# Redesigning a minibinder against an *Amblyomma sculptum* ML domain protein

The binder covers a largely hydrophobic surface of a putative ML domain protein from the tick *Amblyomma sculptum*, where strands and loops present aromatic and aliphatic side chains. The binder is a 94-residue helical protein that begins with a long loop. All structures and binding outcomes described here are computed, and none has been measured.

Target sequence: MIRYALIALLVGLACGQRKDVSFWDCGSKAKVSSIQIEPCDSDPCVLKRGETSKVHFKIISDQDTKTVRLTGKFKAWFVWMPIPGFSQDLCKGVFDCPISKGEKAEGAMRFSIASYVLPMKTAVEFKISGDEGSSVCVRANVIIK

Starting binder: NDDEDDEGGPIPKDPKLNRAIVEKPVEVLKEEIRKKASGKDAEELLRLLEKYKKIVMKNFKLIRKFSPIYRYLKKGEVEKAIEKLKKAIKEGEQ

Modelled complex:
Amino acid sequence: MIRYALIALLVGLACGQRKDVSFWDCGSKAKVSSIQIEPCDSDPCVLKRGETSKVHFKIISDQDTKTVRLTGKFKAWFVWMPIPGFSQDLCKGVFDCPISKGEKAEGAMRFSIASYVLPMKTAVEFKISGDEGSSVCVRANVIIK
Amino acid sequence: NDDEDDEGGPIPKDPKLNRAIVEKPVEVLKEEIRKKASGKDAEELLRLLEKYKKIVMKNFKLIRKFSPIYRYLKKGEVEKAIEKLKKAIKEGEQ
Repeated sequence: MIRYALIALLVGLACGQRKDVSFWDCGSKAKVSSIQIEPCDSDPCVLKRGETSKVHFKIISDQDTKTVRLTGKFKAWFVWMPIPGFSQDLCKGVFDCPISKGEKAEGAMRFSIASYVLPMKTAVEFKISGDEGSSVCVRANVIIK
Repeated sequence: NDDEDDEGGPIPKDPKLNRAIVEKPVEVLKEEIRKKASGKDAEELLRLLEKYKKIVMKNFKLIRKFSPIYRYLKKGEVEKAIEKLKKAIKEGEQ
């Protein structure tokens, strides 16, 4: 399957669409202006295992911070499981750190759900932390296929 | 509701990947056992949990039975957790 070429060339708009998703707060101190997932053409988004997705975020920072770390989890049964490899220093290639309190920050992060995860309807969690602690915590419903 | 939402499709057929998926809930259950049970009850729960883990590795659908055991442990209902785990083992050996 030349899935990557076909997505880029032939059908891109539907498969490459970037969509605002419904989310709820789990402890944000920053103002979260938007969360978008790409590709996504429904709410909840369908995330295909083993395929790369992007989460796009727009926030207004709650803190002065020299460090910014993004992590992600998904819920499986009674356990919030870390998304493997989804722990990233956003000061490297995403933000020009330090970030000032009140500063508007935008970024994107690639992630994928491992191919061994069960197909399920569940939620993902995105958490951003800085020097003063947790800044963003949001959760969104997803369908893993 | 975790139990009602686990309609799980076919489990990936790679046993190494199934082990990774099973071990995280087991780790969480062991933590809760250490918090809520002691003495012979804790020893029995840990022994039964290791036995049930092996059964789940052979039939991944049975992973769903971890959830009610966890709920009993969170409530401190250690005897009910033991009973539920013994029942789950019997059902999985049939």

In the starting model, binder residues P25, V28, L29, F66 and Y70 surround target F78, while D6, I21, F60 and I63 meet target W77. Binder K24 lies against target V79 and M81, and binder P12 and L17 against target Y116. This design is the first lead, and each mutant is built from, and compared with, the current lead.

## L29Y

The L29Y mutant ranks worse than the starting design. In helix 1 of the binder, L29 rests against target F78, but the tyrosine version cannot be placed reliably on the target. A larger ring with a polar hydroxyl may fit poorly in the space leucine fills.

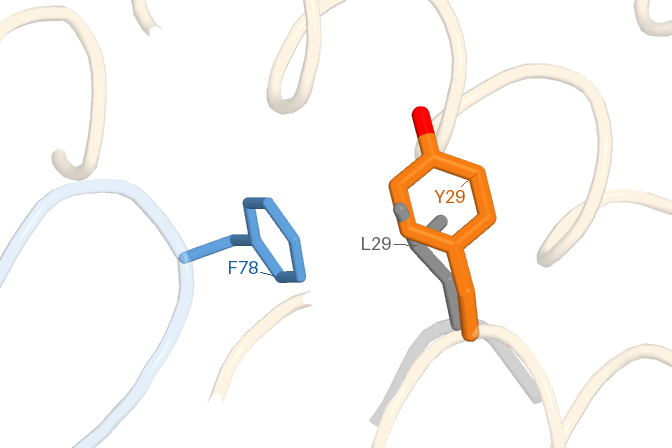
L29Y beside target F78, overlaid on the earlier pose, with the old side chain gray, the new one orange and target residues blue. In every panel, a dashed line is a polar contact in that particular model; the discussion ignores those that don't recur across predictions.

## G9N + F66S

Predicted affinity is lower for G9N + F66S. Binder G9, in the loop, has no stable contact, whereas F66 in helix 3 touches target F78. The mutant's pose is uncertain. Losing an aromatic partner for F78 is a plausible cause, although the two mutations are not separated.

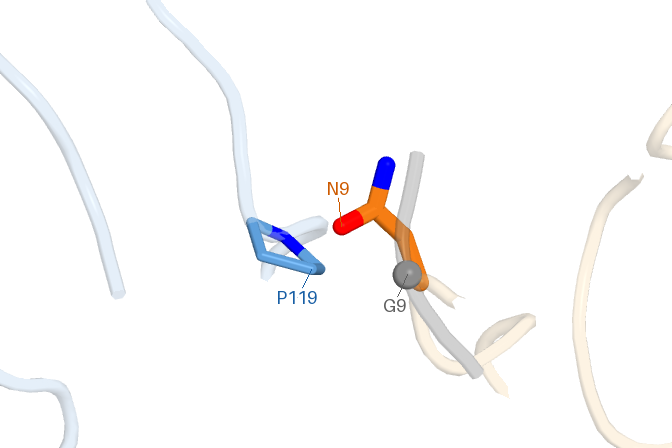
G9N with target P119.

## D2S + L17Y

D2S + L17Y is predicted to bind more weakly. Binder D2 makes no lasting contact, while L17 in helix 1 lies against target Y116. No dependable complex emerges, so the new side chains' contacts are unknown.

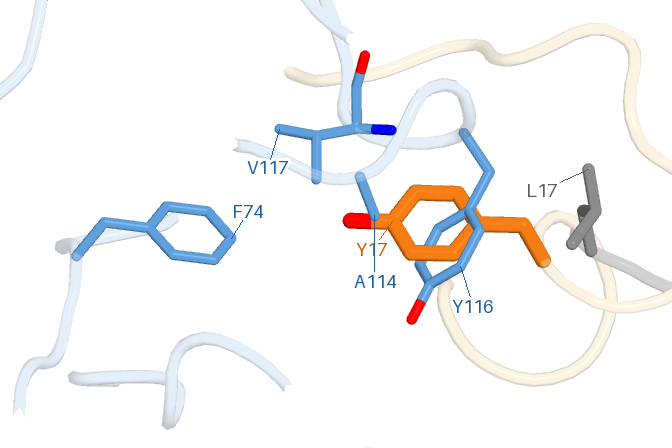
L17Y overlaid on the earlier pose, near target F74, A114, Y116 and V117.

## D2S

On its own, D2S ranks about the same as the lead. Neither aspartate nor serine engages the target from this end of the loop. This points to L17Y as the liability in the previous pair, perhaps because tyrosine crowds the interface. The starting design remains the lead.

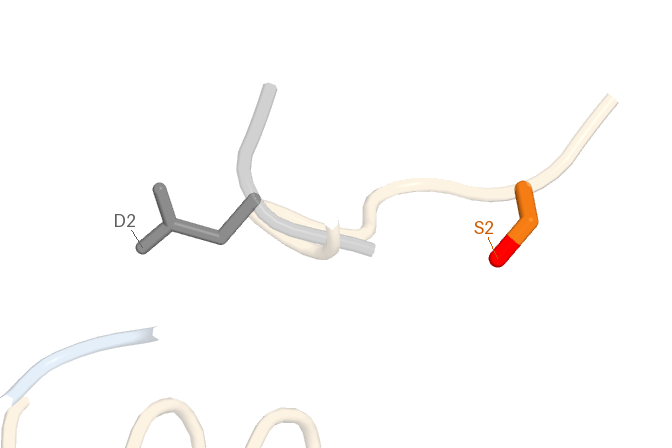
D2S, with the old binder overlaid on the new pose and no target residue near enough to draw.

## I11V + V22I

The I11V + V22I mutant is predicted to bind more tightly and becomes the current lead. Binder I11 only grazes target L118, whereas V11 settles against it and forms a backbone hydrogen bond with target Y116. Binder G9 also gains a backbone hydrogen bond, to target L118, and binder P10 now meets Y116.

The smaller valine may let the loop lie closer to the target. Position 22, in helix 1, has no stable contact before or after, but an indirect contribution cannot be excluded.

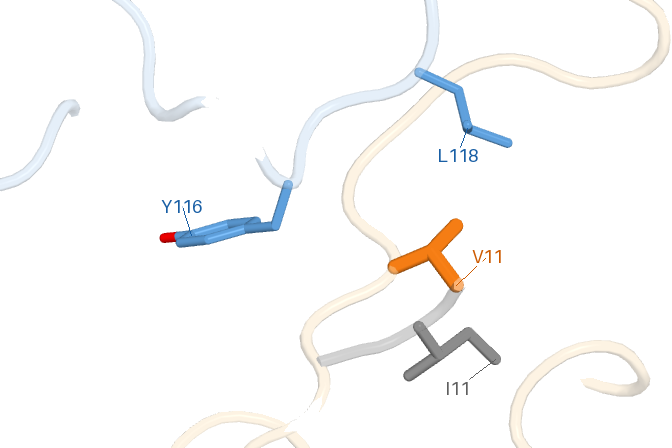
I11V with target Y116 and L118, the old binder overlaid on the new pose.

## G9M

G9M ranks far worse than the current lead. The binder's glycine is hydrogen-bonded through its backbone to target L118, and with methionine the model finds no convincing placement. In this pose, the closely fitted loop probably leaves little room for a side chain.

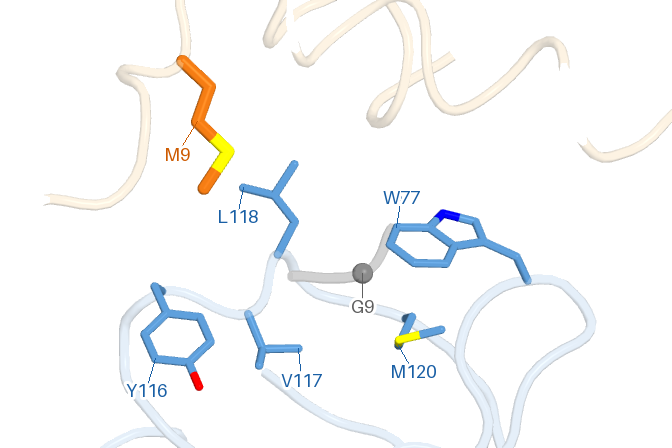
G9M overlaid on the earlier pose, among target W77, Y116, V117, L118 and M120.

## S67A

Predicted affinity falls with S67A. Binder S67, in helix 3, brushes target W77 and F78, while alanine brushes only F78. Such a small contact change does not clearly explain the result.

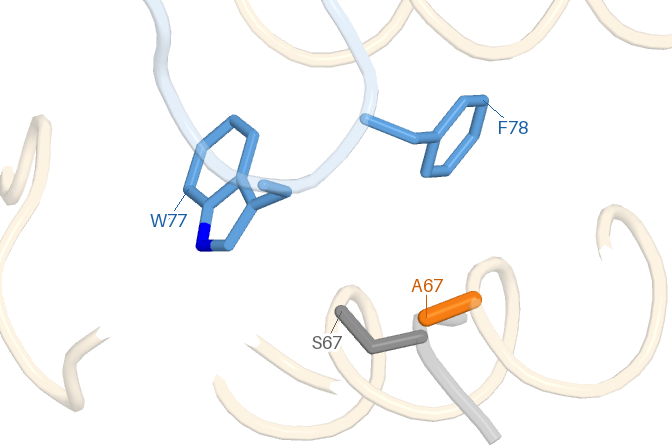
S67A beside target W77 and F78.

## G9F

G9F is predicted to bind much more weakly. Like methionine, phenylalanine replaces the glycine bonded to target L118 and leaves the pose unresolved. This arrangement of the loop appears not to accept bulk at position 9.

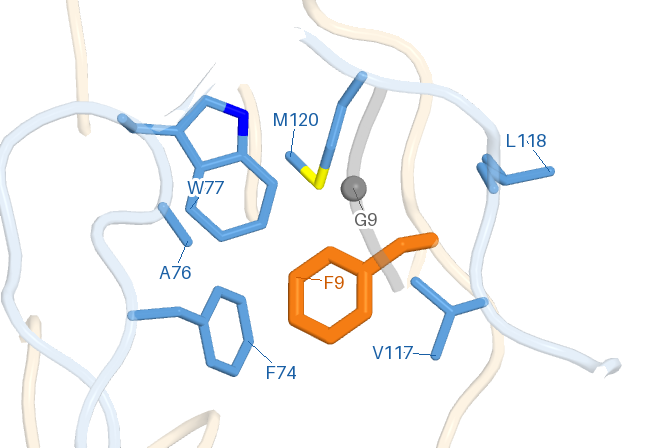
G9F among target F74, A76, W77, V117, L118 and M120.

## P25I

The P25I mutant ranks better and takes over as the lead. In helix 1, proline contacts target F78 and V79, and isoleucine extends that contact to W77. Isoleucine offers more hydrophobic surface and restores a backbone NH to the helix, either of which could help.

The pose also shifts. Binder P10 trades target Y116 for M120, binder L17 reaches target F74, and binder I21 reaches target A76. The backbone hydrogen bonds from binder G9 and V11 disappear, leaving the loop in a different environment.

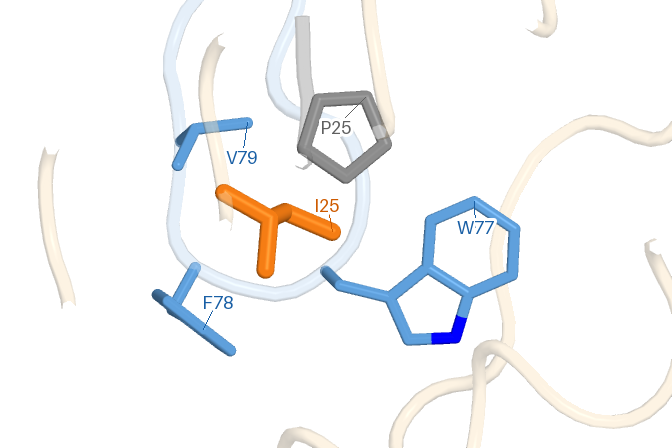
P25I against target W77, F78 and V79.

## D6E + K87R

D6E + K87R leaves predicted affinity essentially unchanged and is not kept. Both mutations preserve charge, and neither binder position, in the loop or in helix 4, holds a contact before or after. Binder P10 loses target W77 and binder V11 loses target L118, at little apparent cost.

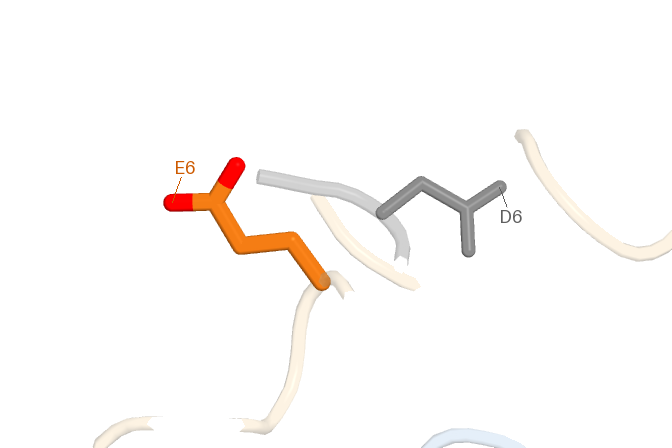
D6E, with the old binder overlaid on the new pose and no target residue within drawing range.

## K24Y + S67W

K24Y + S67W ranks much worse. Binder Y24 keeps the lysine's contacts with target V79 and M81 and adds W80 and P82. Binder W67 presses on target W77 and F78, which serine only skimmed. In the binder's loop, E7 and G9 gain backbone hydrogen bonds to W77 and V11 contacts it, but P10 loses target A76, W77 and M120.

The large rings may displace the loop, though neither can be blamed alone. Added contacts do not guarantee a better prediction.

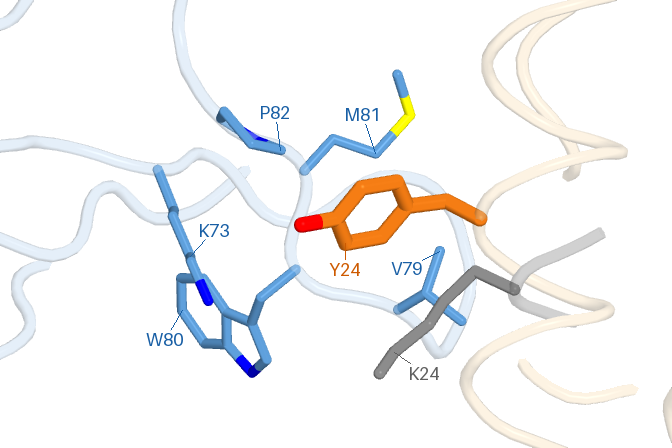
K24Y near target K73, V79, W80, M81 and P82.

## P10I

With P10I, the ranking is about the same, and the lead stands. Isoleucine retains the binder proline's contacts with target A76 and M120 but not W77. Another nonpolar side chain can apparently substitute for the ring here.

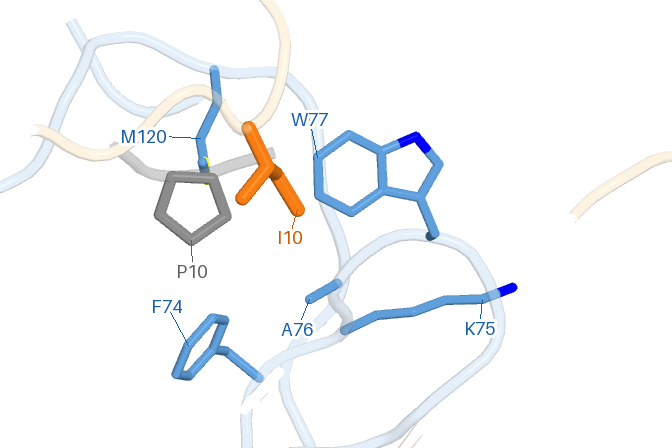
P10I among target F74, K75, A76, W77 and M120.

## G9M

Made on the lead that carries P25I, G9M is predicted to bind more tightly and is kept. Binder G9 now only skims target W77 and M120, whereas methionine nestles against both and against A76. Binder P10 moves from A76 and W77 to target L118, binder V11 moves from L118 to W77, and binder P12 also reaches W77.

The same mutation ranked far worse when G9 was bonded to L118. The shift accompanying P25I seems to have opened a hydrophobic site that suits a long, flexible side chain. A mutation's effect can therefore depend on the pose it enters.

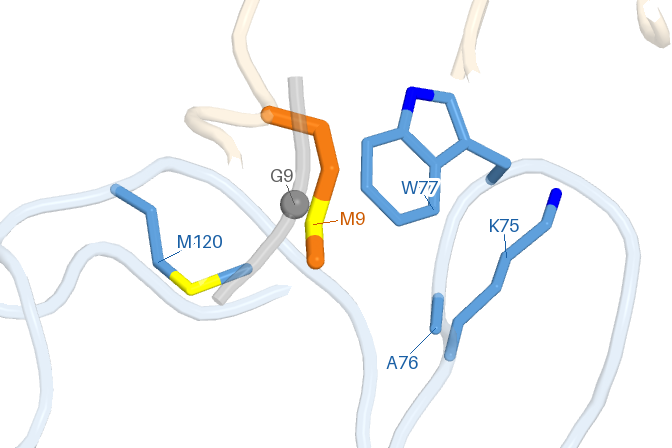
G9M with target K75, A76, W77 and M120.

## P10E + I21E

Predicted affinity is far lower for P10E + I21E. In the lead, binder P10 contacts target L118, and binder I21 contacts target A76, W77 and M81. The mutant has no trustworthy pose. Burying carboxylates against these nonpolar groups is probably costly, though each mutation's share is unknown.

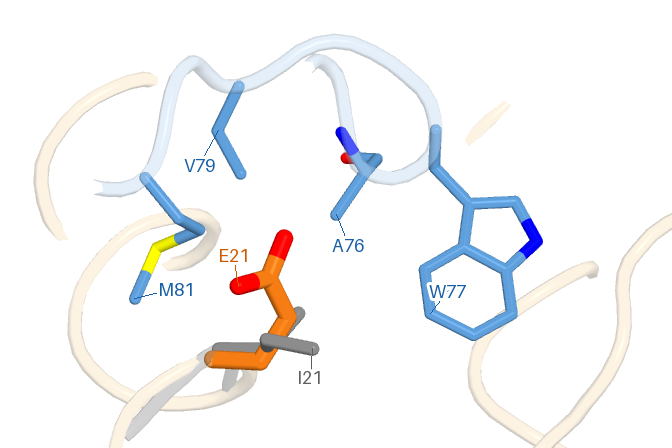
I21E overlaid on the earlier pose, near target A76, W77, V79 and M81.

## G8L + I21L

G8L + I21L ranks far below the lead. Binder G8 lightly touches target M120 and K121, while L8 makes no stable contact. Binder L21 keeps only target M81, giving up A76 and W77, and binder V11 and P12 lose W77 too. Isoleucine's branching may matter as well as its hydrophobicity, but G8L could also disturb the loop.

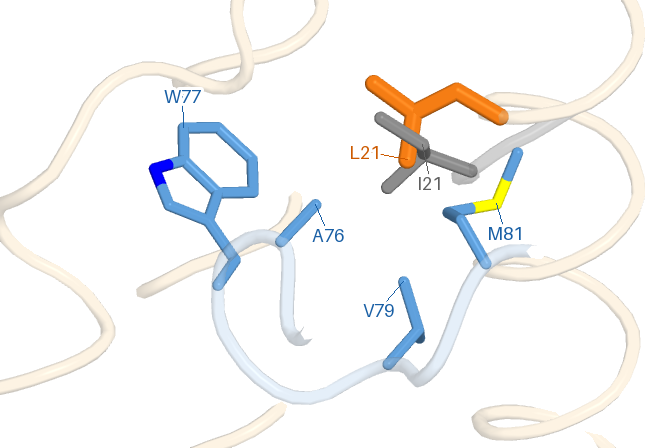
I21L near target A76, W77, V79 and M81.

## G8E + V11L

G8E + V11L is predicted to bind about as tightly as the lead and is not adopted. Binder E8 gives up glycine's faint contacts with target M120 and K121, and binder L11 meets target W77 as valine does. Glycine thus seems dispensable at position 8, which hints, without proving, that I21L caused the previous loss.

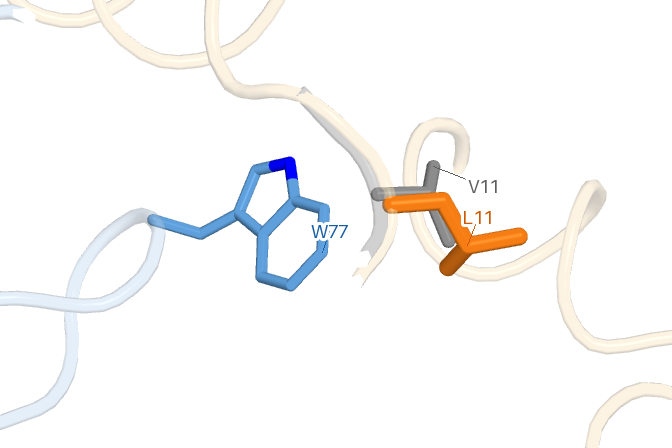
V11L beside target W77.

## The final design

The best design carries G9M + I11V + V22I + P25I. It ranks far better than the start, and its interface is modelled with confidence.

Final binder: NDDEDDEGMPVPKDPKLNRAIIEKIVEVLKEEIRKKASGKDAEELLRLLEKYKKIVMKNFKLIRKFSPIYRYLKKGEVEKAIEKLKKAIKEGEQ

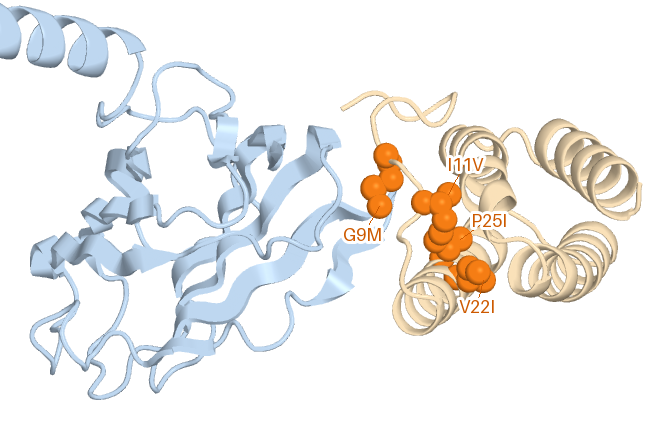
The whole final complex, with the target pale blue, the binder pale orange and side chains that differ from the start as orange spheres.

## What the predictions favor

The predictions favor close hydrophobic packing around target W77 and F78. Binder M9, V11, P12, I21 and I63 enclose W77, and binder D6 adds a hydrogen bond to it. Aliphatic I25, V28 and L29 and aromatic F66 and Y70 of the binder surround F78. At the margins, binder K24 covers target V79 and M81, and binder P10 meets target L118.

Isoleucine is favored at binder positions 21 and 25, and methionine at position 9 once I25 is present. Positions 10 and 11 accept some nonpolar variation, while the changes tried at 2, 6 and 87 matter little.

The models argue against tyrosine at 17 or 29, alanine at 67, and bulk at 9 while its backbone is bonded to target L118. Evidence from paired mutations, which is less certain, also disfavors glutamate at 10 and 21, leucine at 21, serine at 66, and large aromatics at 24 and 67.